Nanobody design against an Aspergillus YggU family protein

Target sequence: MLRLLPQSLPKSASKLTPLYTLYLSCNTKPGARRPLPANASGTITAMRDDKVDVSVSAPPKDGEANTAVRRVFAKVFNTAPSNVEVIRGEKSREKVLRIEDLVLDFGRRELSGEERIEEGLRIVKGKLREHCL

Starting nanobody: QVQLQESGGGLVQAGGSLRLSCAASRSISSMVRLNWYRQPPGMQRELVATITARGTTSYADSVKGRFTISRDRARNTVYLQMNSLKPEDTGVYYCNALELPGNTVDLIDYWGQGTQVTVSS

The starting site spans the target's N-terminal stretch and neighboring strands. Binder CDR1 meets target L5, P6, T21 and Y23; CDR2 reaches target S8, L9, N83 and E100; and CDR3 lies across target R3, Y23 and R88. Numbering is sequential along each chain rather than by an antibody scheme, and residues belong to the binder unless marked as target. All structures and outcomes are computed predictions, so experiments might disagree.

1. The mutations are S to D at position 30, A to G at 53 and P to G at 101. This variant is predicted to bind worse than the parent sequence. Positions 30 and 53 lose faint contacts with target R88 and R98, respectively, although the G102 backbone gains a hydrogen bond to target R88. The added glycines may loosen the loops.

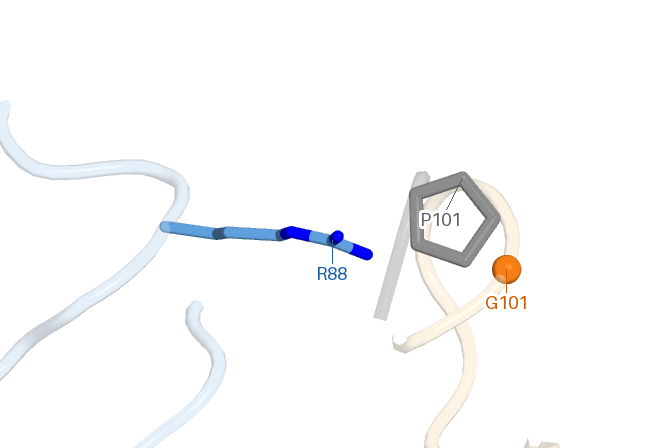
P to G at position 101 near target R88, with the old side chain gray, the new orange and target residues blue. The close-ups each come from a single predicted structure, whose polar contacts are dashed; the discussion ignores those that don't recur across predictions.

2. S to N at position 58 with L to M at 98: probable large impairment. S58 in the parent rests against target S8 and hydrogen-bonds to the target L9 backbone, while L98 has no lasting contact. The variant cannot be placed reliably, leaving the cause unclear.

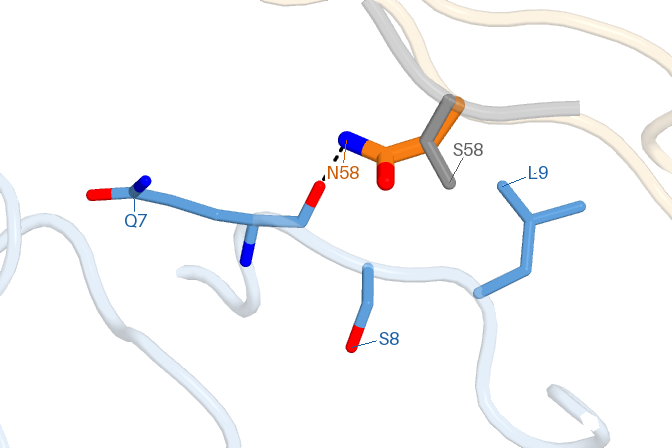
S to N at position 58 near target Q7, S8 and L9.

3. S to V at position 30, V to T at 32 and N to S at 103 are evaluated. Predicted verdict: a large loss. No dependable binding geometry emerges. Positions 30 and 103 only graze the target in the parent, but V32 lies against target Y23, where a polar threonine may fit poorly.

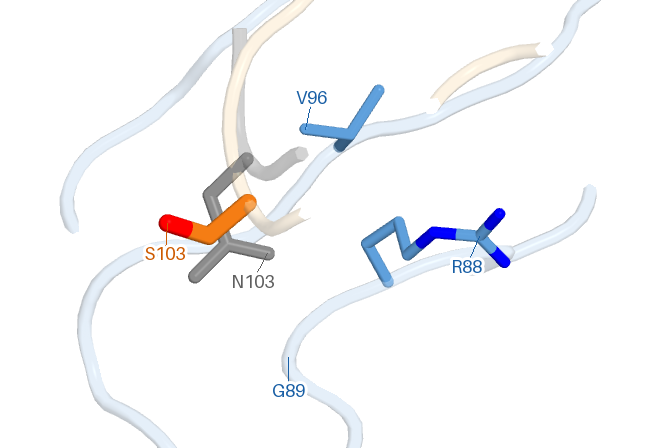
N to S at position 103 near target R88, G89 and V96.

4. When V to I at position 32, T to I at 50 and R to V at 54 are modeled, the complex is greatly destabilized. Its arrangement becomes uncertain. Valine cannot reproduce the R54 side-chain hydrogen bond to target N83, and the isoleucines might crowd target Y23 and L9.

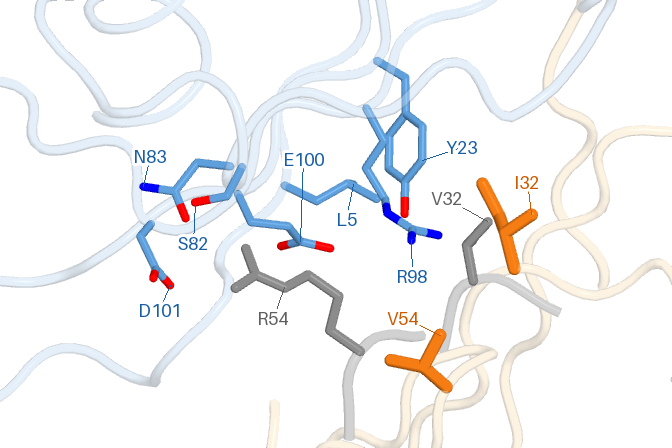
R to V at position 54 and V to I at 32 near target Y23, N83 and E100.

5. Set against the parent, S to N at position 30, N to P at 103 and T to S at 104 give superior predicted binding. All three contact the target only lightly before and after, so contacts do not explain the gain. Proline may help preorganize CDR3. This design becomes the parent sequence.

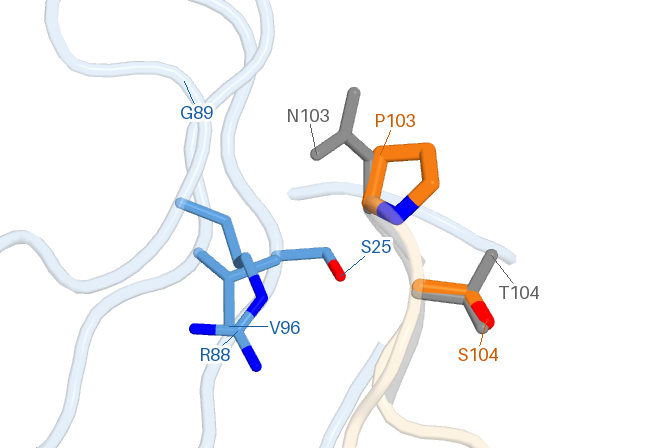
N to P at position 103 and T to S at 104 near target S25, R88 and V96.

6. With N to S at position 30, A to G at 53 and S to T at 104, the variant is expected to bind far worse. The replaced residues merely brush target R88, R98 and V96, yet no reliable placement remains. G53, shared with design 1, may make CDR2 too flexible, but it is never tested alone.

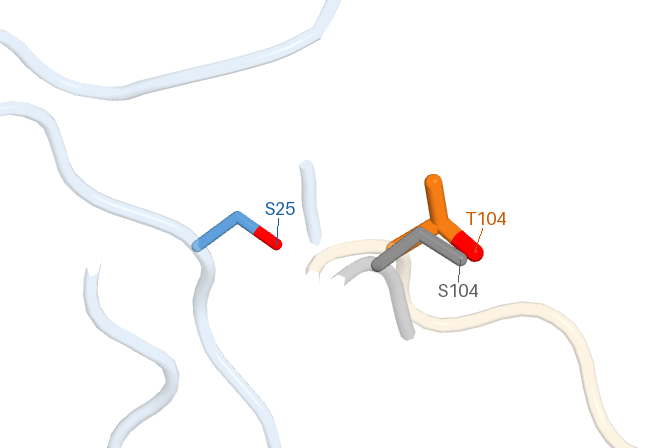
S to T at position 104 near target S25.

7. R to K at position 54, G to P at 102 and V to N at 105: probable improvement. The binder shifts. Position 54 trades bonds with target N83 and D101 for salt bridges to target E85 and E100, and P102 settles against target R88. Position 105 leaves the patch around target R3 and Y23 to meet target V96, hydrogen-bonding to target E94 through its amide and target S25 through its backbone. Elsewhere, L47, D61 and L98 gain contacts, while T50, T52 and S58 lose some. Better pairing with the target's acidic residues may contribute. All three mutations carry forward.

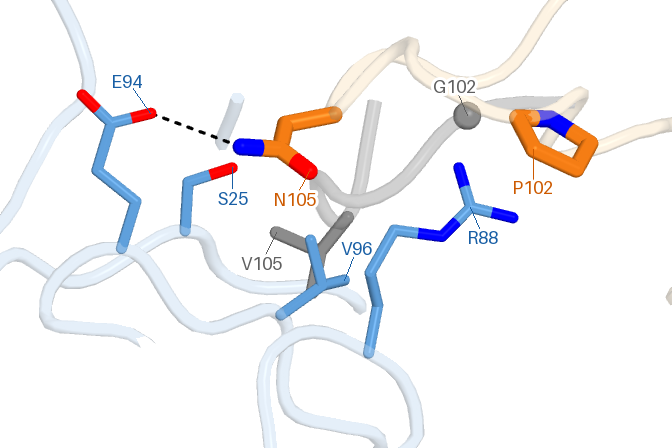
V to N at position 105 and G to P at 102 near target S25, R88 and E94, with the old binder overlaid on the new pose.

8. R to T at position 33 and L to N at 100 are evaluated. Predicted verdict: a large loss. The variant has no trustworthy pose. Threonine is probably too short for the R33 hydrogen bonds to target T21 and the target P6 backbone. Asparagine removes the hydrophobic surface that L100 presents to target I87, R88 and V96.

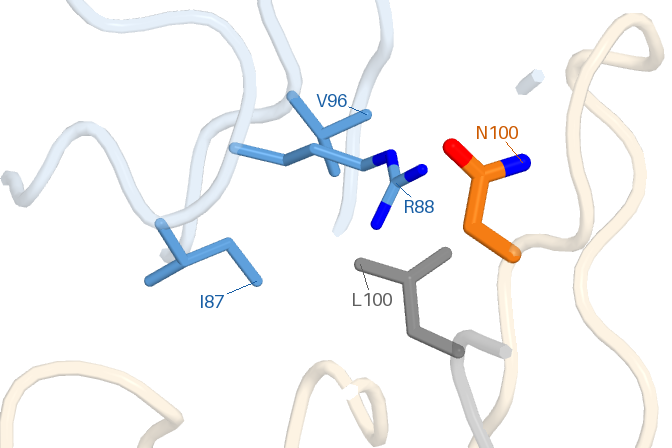
L to N at position 100 near target I87, R88 and V96.

9. When Y to T at position 59, L to I at 100 and D to N at 109 are modeled, the complex is strongly destabilized. Its geometry is unresolved. Y59 only skims target L9, but neutralizing D109 removes a salt bridge to target R3, and isoleucine's branching may fit poorly beside target I87 and V96.

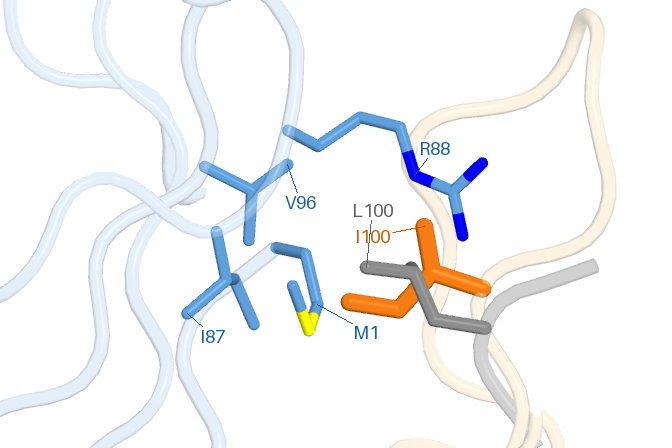
L to I at position 100 near target I87, R88 and V96.

10. Against the parent, L to Y at position 100 with P to H at 101 gives far inferior predicted binding. Both parent residues hydrogen-bond to target R88 through their backbones, whereas the variant cannot be positioned reliably. Extra bulk and the loss of proline may distort this segment.

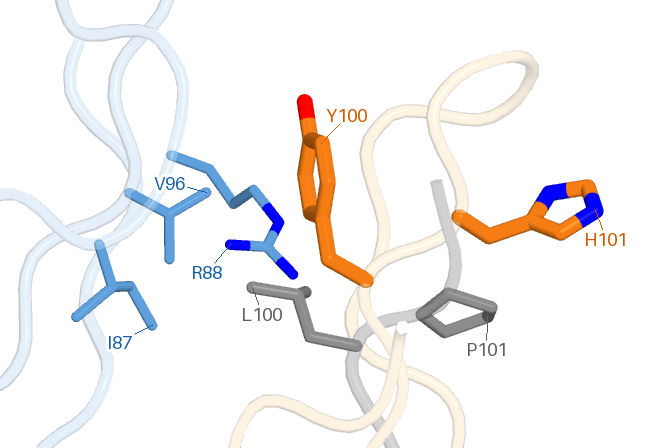
L to Y at position 100 and P to H at 101 near target I87, R88 and V96.

11. With K to Y at position 54 and S to G at 58, the variant is predicted to bind far worse. Its placement is uncertain. Tyrosine lacks the charge that pairs with target E85 and E100, and glycine lacks the hydroxyl that bonds to the target L9 backbone. Either could matter.

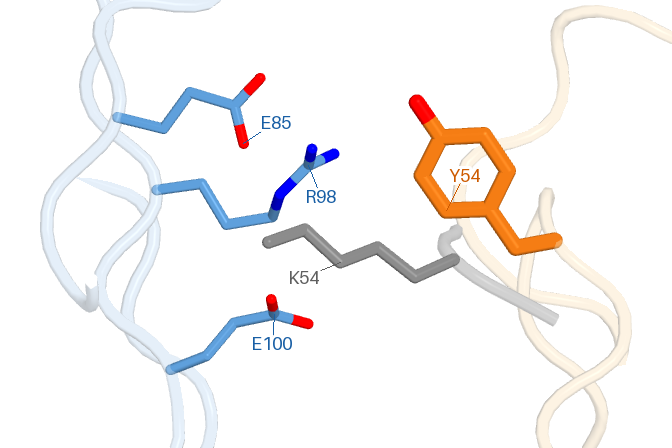
K to Y at position 54 near target E85 and E100, with the variant overlaid on the parent pose.

12. T to I at position 50, L to Q at 100 and P to Q at 101: probable severe impairment. No clear binding mode appears. T50 only grazes target Q7, while the glutamines may sacrifice both hydrophobic contact and loop rigidity around target I87, R88 and V96.

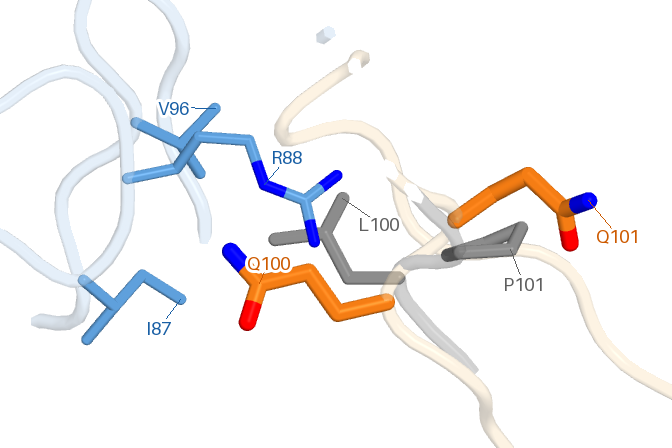
L to Q at position 100 and P to Q at 101 near target I87, R88 and V96, with the variant overlaid on the parent pose.

13. S to W at position 58, Y to F at 59 and D to L at 106 are evaluated. Predicted verdict: a large loss. The model finds no convincing arrangement. Y59 and D106 make marginal contacts in the parent, whereas tryptophan may be too large where S58 bonds to the target L9 backbone.

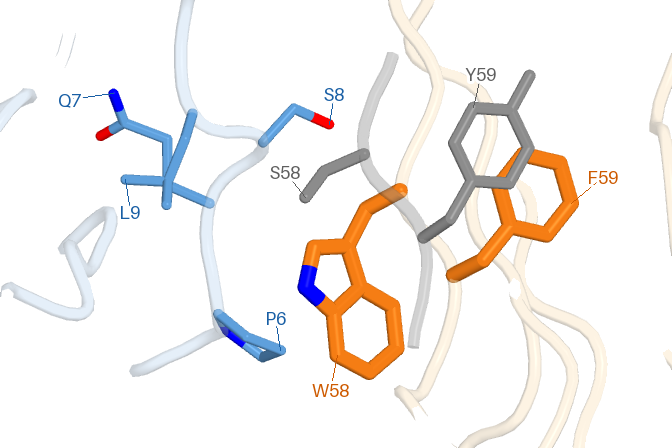
S to W at position 58 and Y to F at 59 near target Q7, S8 and L9.

14. When S to V at position 58 and P to S at 103 are modeled, complex stability is about unchanged. V58 replaces the hydrogen bond with close contact along target Q7, S8 and L9, possibly an even trade. Position 103 loses its faint contact with target R88, and K54 loses packing against target E100. The parent stays.

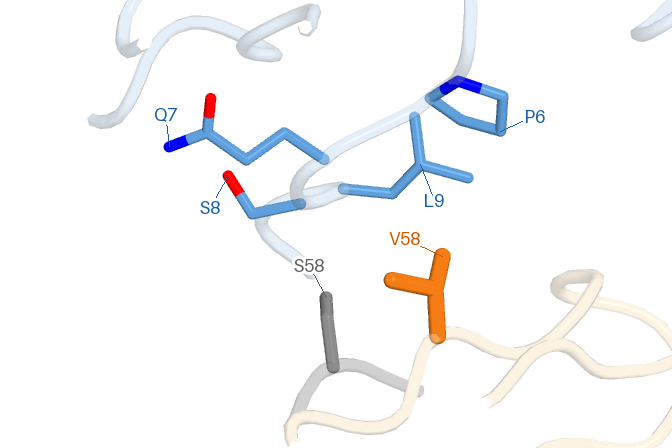
S to V at position 58 near target Q7, S8 and L9.

15. Compared with the parent, S to N at position 58 with N to V at 105 gives far inferior computed binding. Position 58 moves its hydrogen bond from the backbone of target L9 to that of target Q7, and K54 loses packing against target E100. V105 keeps the backbone bond to target S25 but cannot hydrogen-bond to target E94. A nonpolar group against that carboxylate may be costly.

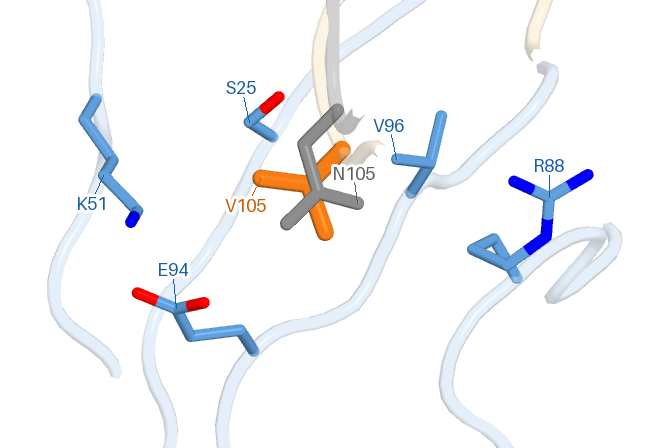
N to V at position 105 near target S25, E94 and V96.

16. With T to N at position 52 and S to N at 58, the variant is predicted to bind better. Where T52 only brushes the surface, N52 lies against target R98 and hydrogen-bonds to target E100. K54 gives up target E100 and sits closer to target E85. N58 rests on target Q7 without the bond to target L9, L47 moves from target L9 to Q7, and the Y59 backbone bonds to target S8. Since N58 also appears in two large losses, N52 plausibly helps, though it is not isolated. Both mutations are kept.

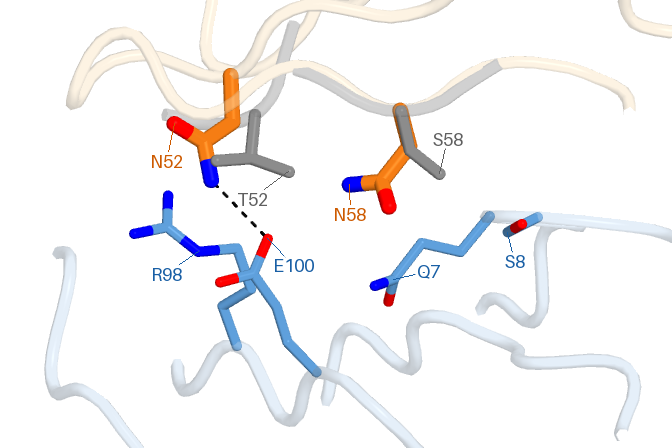
S to N at position 58 and T to N at 52 near target Q7, R98 and E100, with the old binder overlaid on the new pose.

Design 16 is the overall best, with a confidently modeled interface and far better predicted binding than the start. It carries N30, N52, K54, N58, P102, P103, S104 and N105.

Final sequence: QVQLQESGGGLVQAGGSLRLSCAASRSISNMVRLNWYRQPPGMQRELVATINAKGTTNYADSVKGRFTISRDRARNTVYLQMNSLKPEDTGVYYCNALELPPPSNDLIDYWGQGTQVTVSS

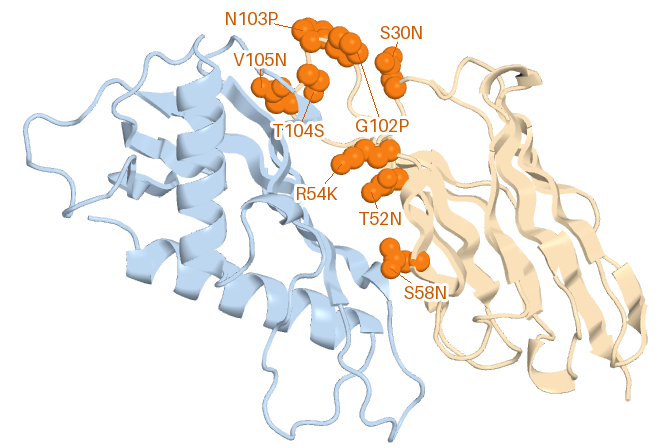
The final complex, with the target pale blue, the binder pale orange and side chains that differ from the start as orange spheres.

The predictions favor hydrophobic contacts surrounded by matched polar ones. L100 covers target I87 and V96, while V32 and L107 meet target Y23. Target E85, E100 and E94 are paired with a positive K54 and the amides of N52 and N105, respectively. A long R33 reaches target P6 and T21, an acidic D109 pairs with target R3, and the CDR3 backbone bonds to target R88 and S25. Framework L47, D61 and S62 extend the interface along target P6 to K11.

Position 58 accommodates serine, valine or asparagine, depending on the accompanying mutations. The predictions disfavor replacing L100, removing the charge at 33, 54 or 109, putting glycine at 53, using glycine or tryptophan at 58, and restoring valine at 105 in the shifted pose. Each of these cautions comes from combined mutations, so individual effects remain inferences.